The target is a lipoyl-binding domain-containing protein from the Bacteroidota/Chlorobiota group.

Target sequence: MLEKDKTLRNFTIGGIYYKTSLTNKFKNREPYEEPNTNLVKAFIPGTIVEIKVKHGQKVLEGEPLLLLEAMKMRNIIIAPKDARIKKLWVKVNDLVSRNQLLIELY

Starting minibinder sequence: DRLYDEFMRYHKEYADVVNASKSAAIRERGYRALNEVNIAIQRAMIDPRRLERELRDAIADLKRLIVEFRALN

Predicted starting complex, target first:
């Protein structure tokens, strides 16, 4: 019972259908969109101390993208999937908040 | 957000314990352990139910690590 629903949710992130693909969609922007794993966000507030990647660079899941200093410790921000760097939204010494967009992937 | 706030408190306490160590080797172990916890949280961020579970696990891990690292100092 419970396992069926939760397992399918995880499995279908890349193939979410039907509430998102749907009928009666406007020609304009009204998407109920899938979770966007192309957006790398800060999980804690802190200061950017190093950026390890640049536009167009290929990265693998788990690869370090940047270092975020919080509580006097360097925290590694990783790539959530295999992808390429589309845009860096931050630079070294930027102060960032929880959930702030850091890097966009494609 | 109560769970995230608890995680942040233990994250800070752990960081303080590790940063106070006089041994660079022990600090390196401490930083590596914290990054493993943080990576698990990052991988869970796309799913609220998974994130809640991972935050609970992270809190338990940090509590244990704080005790262990205090014993090393």
């Amino acid at each position: 019972m419970l396992e069926k629903d939760k397992t399918l949710r995880n499995f279908t992130i890349g193939g979410i259908y039907y509430k998102t693909s749907l009928t009666n969609k406007f020609k304009n922007r009204e998407p109920y969109e899938e979770p966007n794993t192309n957006l790398v966000k800060a999980f804690i507030p802190g200061t950017i101390v190093e950026i390890k990647v640049k536009h167009g660079q290929k990265v693998l899941e788990g690869e370090p993208l940047l270092l975020l200093e919080a509580m006097k410790m360097r925290n590694i921000i990783i790539a959530p999937k295999d992808a390429r760097i589309k845009k860096l939204w931050v630079k070294v010494n930027d102060l960032v908040s929880r959930n702030q967009l850091l890097i966009e992937l494609y | 957000d109560r769970l995230y706030d608890e995680f942040m408190r233990y994250h800070k306490e752990y960081a303080d314990v590790v940063n106070a160590s006089k041994s660079a080797a022990i600090r390196e172990r401490g930083y590596r352990a914290l990054n493993e916890v943080n990576i698990a949280i990052q991988r869970a961020m796309i799913d609220p139910r998974r994130l809640e579970r991972e935050l609970r696990d992270a809190i338990a891990d940090l509590k244990r690590l704080i005790v262990e690292f205090r014993a090393l100092n």

Every structure and every effect on binding described here comes from computation, not experiment.

The first variant changes Q to L at position 42, in helix 2 of the binder. The glutamine lies against target F43, I77 and I78 and hydrogen bonds to the backbone of I76 and I78. Against the starting design, this variant loses heavily on predicted affinity, and the start remains the running best. The leucine variant cannot be placed reliably on the target, so its contacts are unknown. Leucine has no polar side-chain group, which suggests that the bonds to the target strand help anchor the binder.

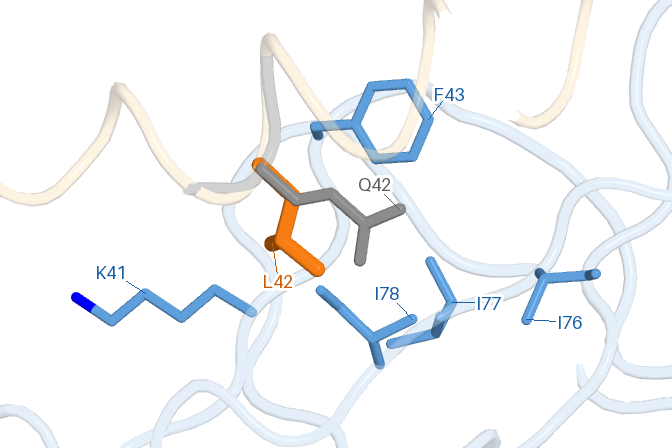
Q to L at position 42, laid onto the earlier pose, with the old side chain gray, the new one orange and target K41, F43, I76, I77 and I78 blue. Here and below, any dashes link polar atoms that lie close in one sampled model; the description keeps to bonds found in a majority of the models.

The next variant changes D to G at position 1, where the binder's terminal aspartate forms a salt bridge with target R98. With this mutation, the binder is predicted to bind about as tightly, and D1 stays. Glycine only grazes R98, while the pose shifts and binder I41 and M45 pick up target F43 and K41, respectively. Either the salt bridge is worth little or the new contacts offset its loss.

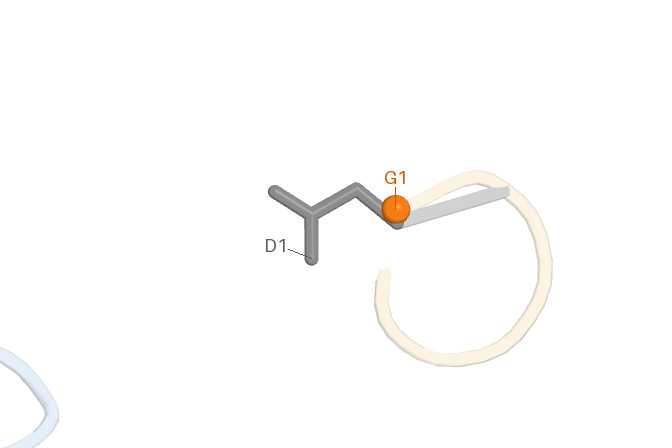
D to G at position 1, with the old binder laid onto the new pose and no target residue near enough to draw.

In helix 2, Y to Q at position 31 replaces a tyrosine that rests on target M73. Introduced into this binder, the mutation is a large improvement for predicted binding, and the variant becomes the running best. Glutamine keeps the M73 contact, reaches target R74 and hydrogen bonds to its backbone, and binder V18 now meets M73 too. A slimmer side chain may let the helices settle against this strand, although this variant cannot separate size from hydrogen bonding.

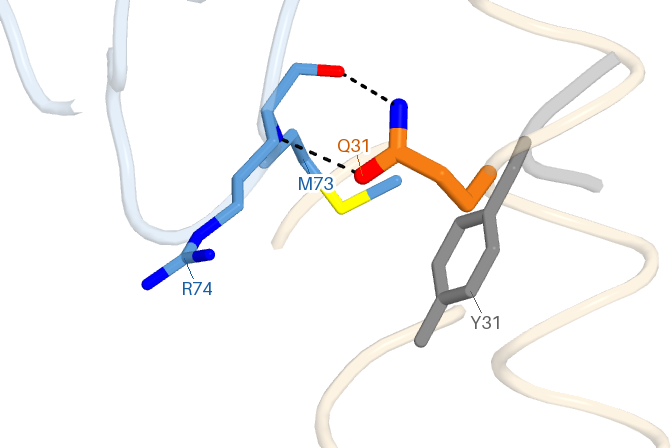
Y to Q at position 31, beside target M73 and R74.

In helix 1, H to Y at position 11 replaces a histidine in contact with target M71. Against the running best, the variant wins on predicted affinity and is carried forward. Tyrosine fits against target I44, A70, M71 and N75, with hydrogen bonds to N75 and the A70 backbone. The longer aromatic side chain probably fills space that histidine leaves open and brings a hydroxyl within reach of polar partners.

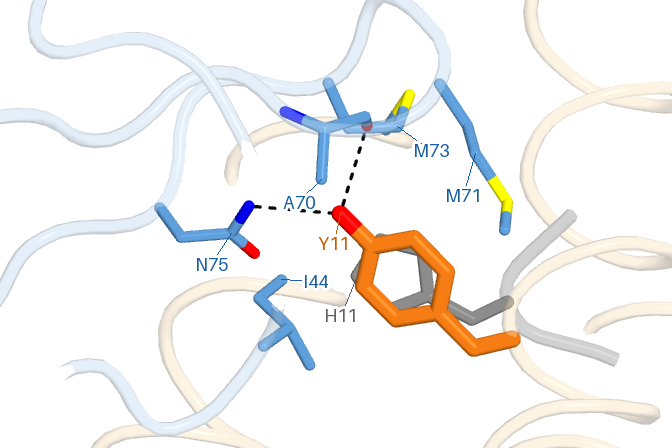
H to Y at position 11, among target I44, A70, M71, M73 and N75.

One helical turn away, F to K at position 7 replaces a phenylalanine with no persistent target contact. With lysine, the binder is predicted to bind far less tightly, and the mutation is dropped. The lysine merely brushes target F43, so direct contacts explain little. The phenylalanine may support the binder's own packing beside the interface, a role that a flexible, charged side chain would fill poorly.

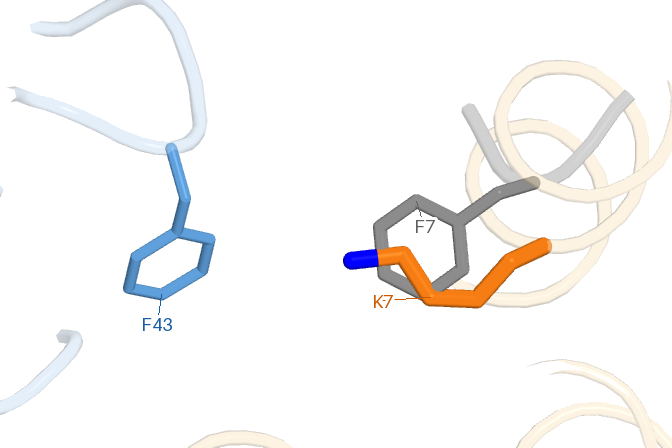
F to K at position 7, near target F43.

The next variant combines F to L at position 7 with L to V at position 51. Binder F7 has no lasting target partner, and L51, in helix 3, just reaches target Y18. Together the mutations are a setback for predicted binding, and neither is kept. Binder V51 contacts target I13 and Y18 and L7 stays unengaged, but binder Y11 loses both its packing and its hydrogen bond with target A70. F7 may help position Y11, though the two mutations are not separated here.

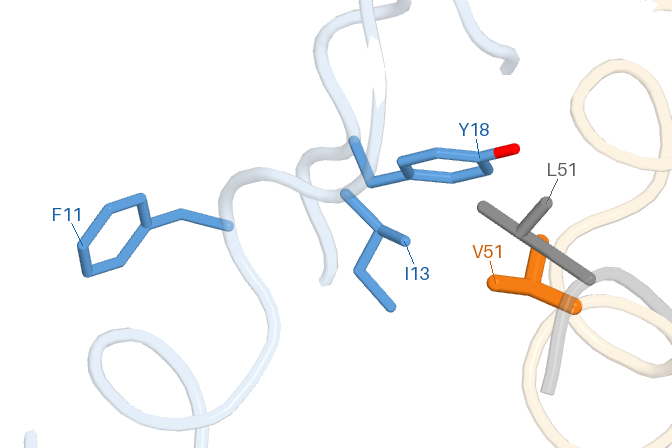
L to V at position 51, with target F11, I13 and Y18.

At the start of helix 3, P to E at position 48 replaces a proline that sits against target Y18 and Y32. The variant loses to the running best on computed affinity and is set aside. Glutamate holds no stable contact with the target. Proline's compact, nonpolar ring probably suits the two aromatic side chains better than a carboxylate does, and it may also steady the start of the helix.

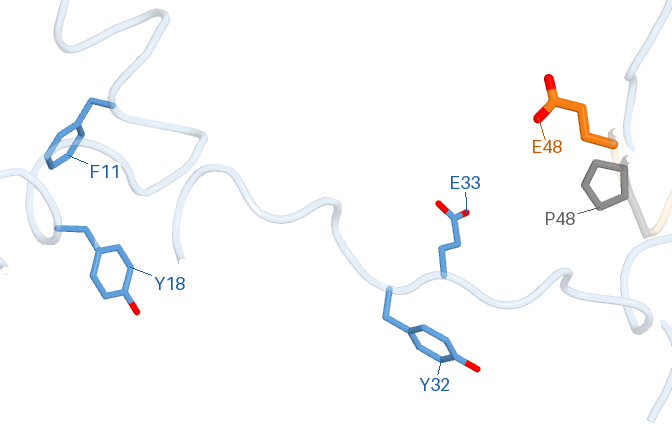
P to E at position 48, with target F11, Y18, Y32 and E33.

Another variant pairs K to V at position 12 with N to L at position 35. Binder K12, in helix 1, touches target M71, while N35, in helix 2, lies on target I76 and hydrogen bonds to its backbone. With both mutations, the binder is expected to bind less tightly, so neither is retained. The new side chains keep the same packing partners, but the hydrogen bond disappears and the pose moves. Loss of the amide is a plausible cause, but the valine may contribute.

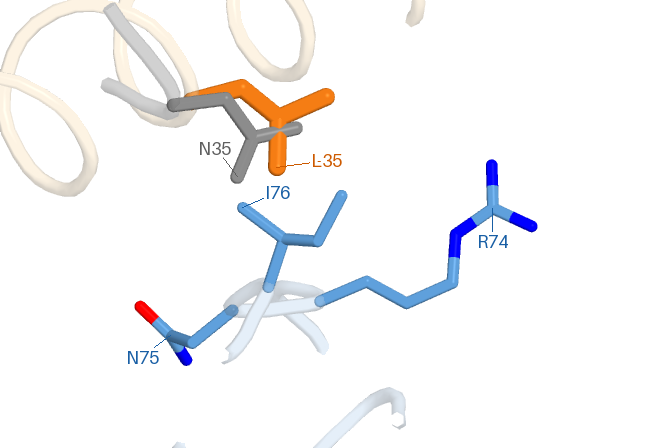
N to L at position 35, beside target R74, N75 and I76.

Q to V at position 31 replaces the glutamine that contacts target M73 and R74 and bonds to the R74 backbone. In this binder, the mutation is a neutral change for predicted binding, and Q31 stays. Valine touches only M73, while binder Y14 gains a contact with M73 and binder N35 bonds to the R74 backbone. The earlier gain at this position may therefore owe more to removing the bulky tyrosine than to glutamine's hydrogen bond.

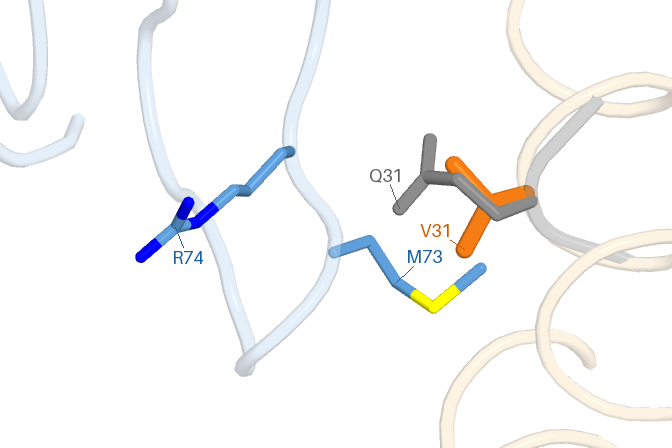
Q to V at position 31, beside target M73 and R74.

F to I at position 7 again replaces the helix 1 phenylalanine that lacks a regular target partner. Against the running best, the variant loses by a wide margin on predicted affinity and is dropped. Isoleucine does not engage the target either. Binder I46 gains target P80, but Y11 again loses its packing and hydrogen bond with target A70. All three replacements are consistent with an indirect, structural role for the aromatic ring that hydrophobicity alone does not supply.

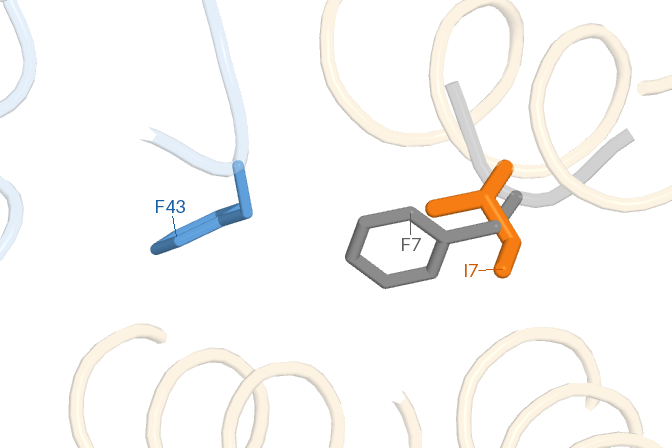
F to I at position 7, near target F43.

Toward the end of helix 1, N to D at position 19 replaces an asparagine that hydrogen bonds to the backbone of target M71. With aspartate, the modelled binder appears to bind just as tightly, and N19 is retained. The aspartate instead lies against target K72 and forms a salt bridge with it. One polar interaction seems to be exchanged for another of similar value.

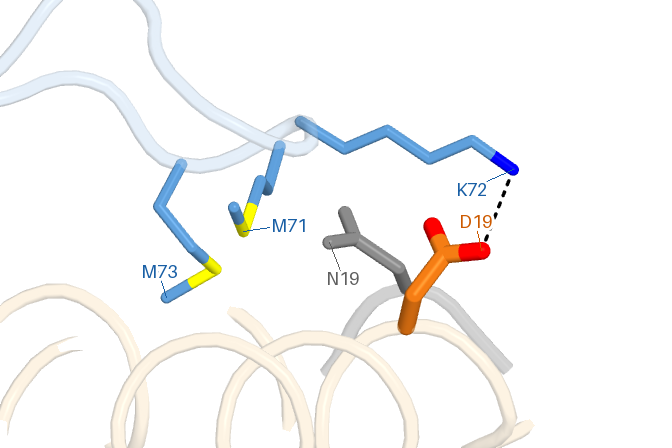
N to D at position 19, with target M71, K72 and M73.

The next variant joins D to A at position 1 with L to Y at position 51. Binder D1 forms the salt bridge with target R98, and L51 lightly touches target Y18. The pair is a neutral change for computed binding and is not carried forward. Alanine has no consistent target contact, and the tyrosine rests on target I13. The salt bridge again looks dispensable, although opposing effects of the two mutations could cancel.

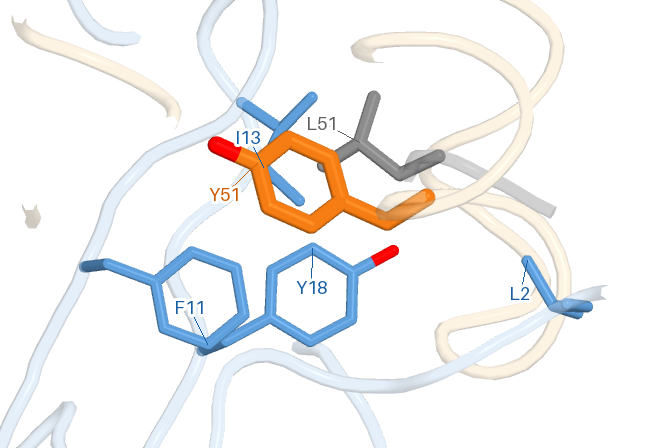
L to Y at position 51, with target L2, F11, I13 and Y18.

Another variant combines I to G at position 46 with E to Q at position 52. Binder I46, in the loop after helix 2, skims target Y32 and P35, while E52, in helix 3, has no lasting target contact. This variant wins on predicted affinity and becomes the running best. G46 only grazes target P35 and Q52 stays unengaged, but binder M45 now packs against target K41. Glycine may let the loop settle, or removing a negative charge may help; neither mutation can be credited alone.

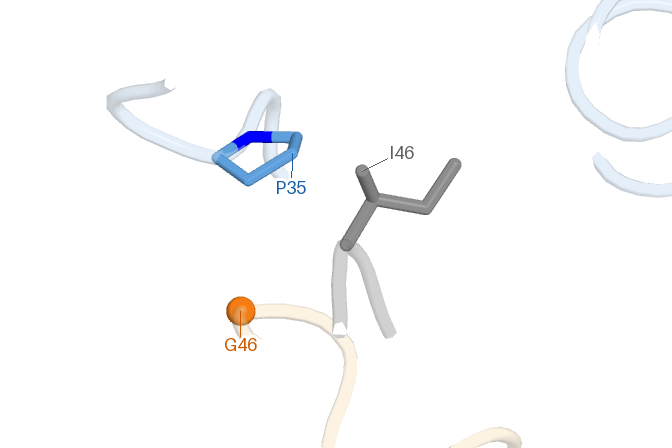
I to G at position 46, near target P35, with the old binder laid onto the new pose.

In helix 3, R to L at position 49 replaces an arginine that makes no sustained contact with the target. With leucine, the binder is predicted to bind about as tightly, and the running best is unchanged. Leucine finds no partner either, so charge at this position seems to matter little to the interface.

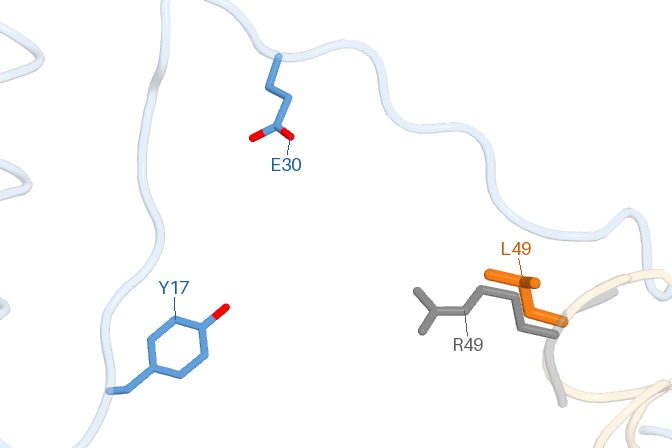
R to L at position 49, with target Y17 and E30.

S to L at position 21 alters the loop after helix 1, where the serine lies clear of the target. The mutation is neutral for predicted binding and is not kept. Leucine also stays clear, which probably explains the tie. A contact between binder V18 and target M73 appears without evident benefit.

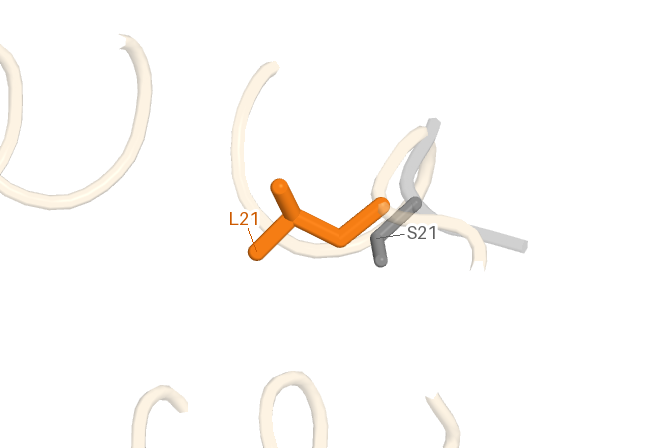
S to L at position 21, with no target residue near enough to draw.

Q to F at position 42 replaces the glutamine that contacts target F43, I77 and I78 and bonds to the backbone of I76 and I78. Against the running best, the variant loses on predicted affinity, and Q42 stays. In a shifted pose, phenylalanine meets target V40, I77, I78 and P80. Binder V18 gains target M73, but binder R43 loses its salt bridge with target E61. As with leucine, a nonpolar side chain apparently cannot make up for the amide's bonds to the strand.

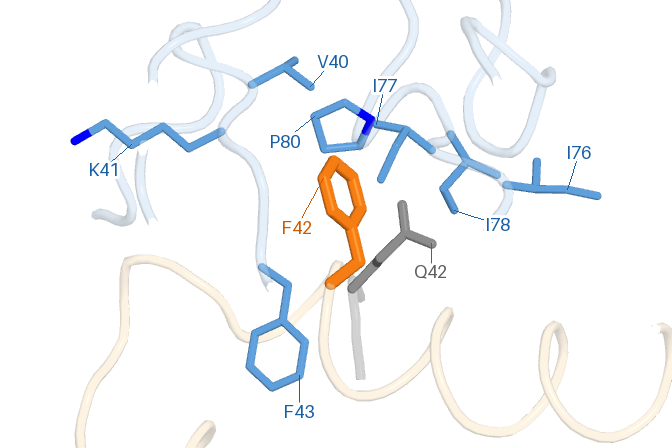
Q to F at position 42, among target V40, F43, I76, I77, I78 and P80.

In helix 3, R to A at position 50 shortens an arginine that has no regular target partner. With alanine, the binder is expected to bind just as tightly, and R50 remains. Alanine likewise makes no stable contact, suggesting that the long, charged side chain adds little to the interface.

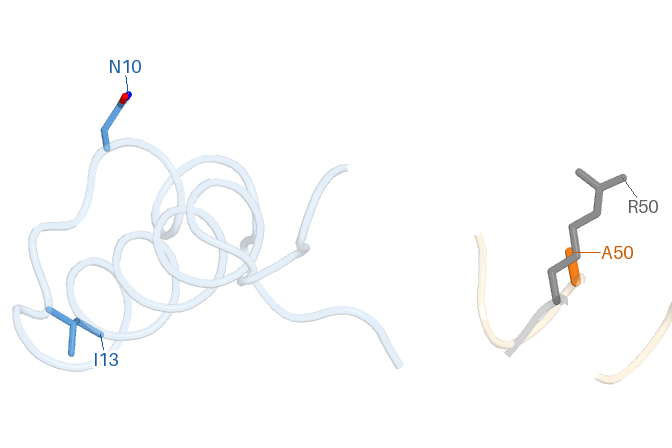
R to A at position 50, with target N10 and I13.

R to Q at position 50 replaces the same unengaged arginine with an uncharged amide. Introduced into this binder, it is a neutral change for predicted binding and is not adopted. Glutamine does not hold on to the target either, which agrees with alanine in marking a tolerant position.

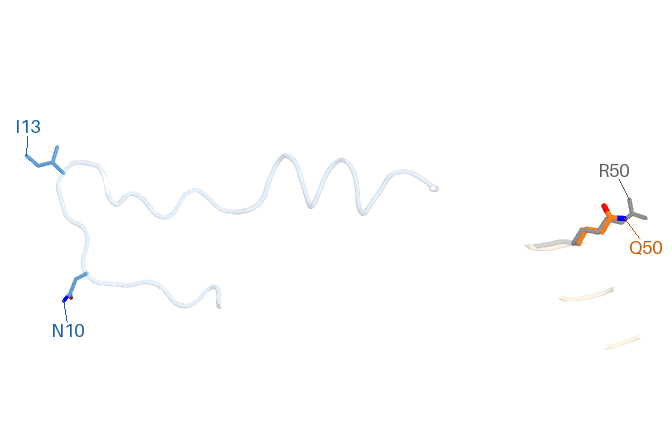
R to Q at position 50, with target N10 and I13.

The best design overall carries Y to Q at position 31, H to Y at position 11, I to G at position 46 and E to Q at position 52. Its predicted binding is far better than that of the start, and its interface is modelled with confidence.

Final sequence: DRLYDEFMRYYKEYADVVNASKSAAIRERGQRALNEVNIAIQRAMGDPRRLQRELRDAIADLKRLIVEFRALN

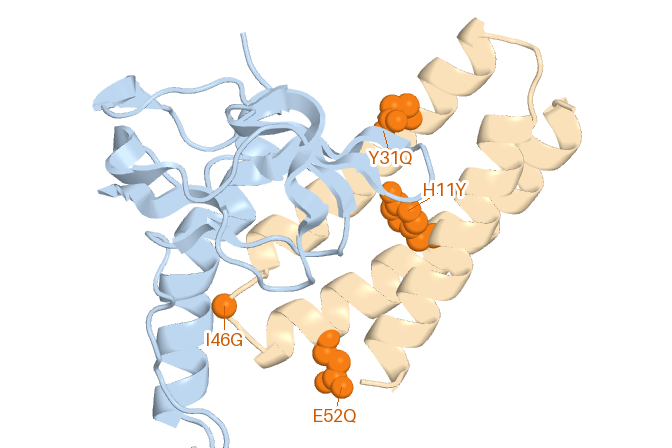
The whole final complex, with the target pale blue, the binder pale orange and the side chains that differ from the start as orange spheres.

The predictions favor a binder whose helix 2 offers amide side chains to the target strand from M73 to I78. Binder Q42 is the clearest case, since both hydrophobic replacements lose ground. N35 probably plays a similar part, though it is changed only in a pair. Position 31 does better with glutamine or valine than with bulky tyrosine. On helix 1, the predictions favor tyrosine at position 11, which combines packing on target I44, A70 and M71 with hydrogen bonds to A70 and N75, and phenylalanine at position 7, apparently as structural support.

Around these positions, binder Y4, M8, A15, L34, N38, I39 and M45 cover target F43, I44, M73 and I78, and binder R43 pairs with target E61, although no variant tests these residues. Proline is favored at binder position 48, and G46 and Q52 are favored as a pair. Binder positions 1, 19, 21, 49 and 50 tolerate the replacements tried. The changes to avoid, by these predictions, are trading the backbone-binding amide at position 42 (and probably 35) for a nonpolar side chain, putting glutamate at position 48, and replacing F7 merely because it has no direct hold on the target.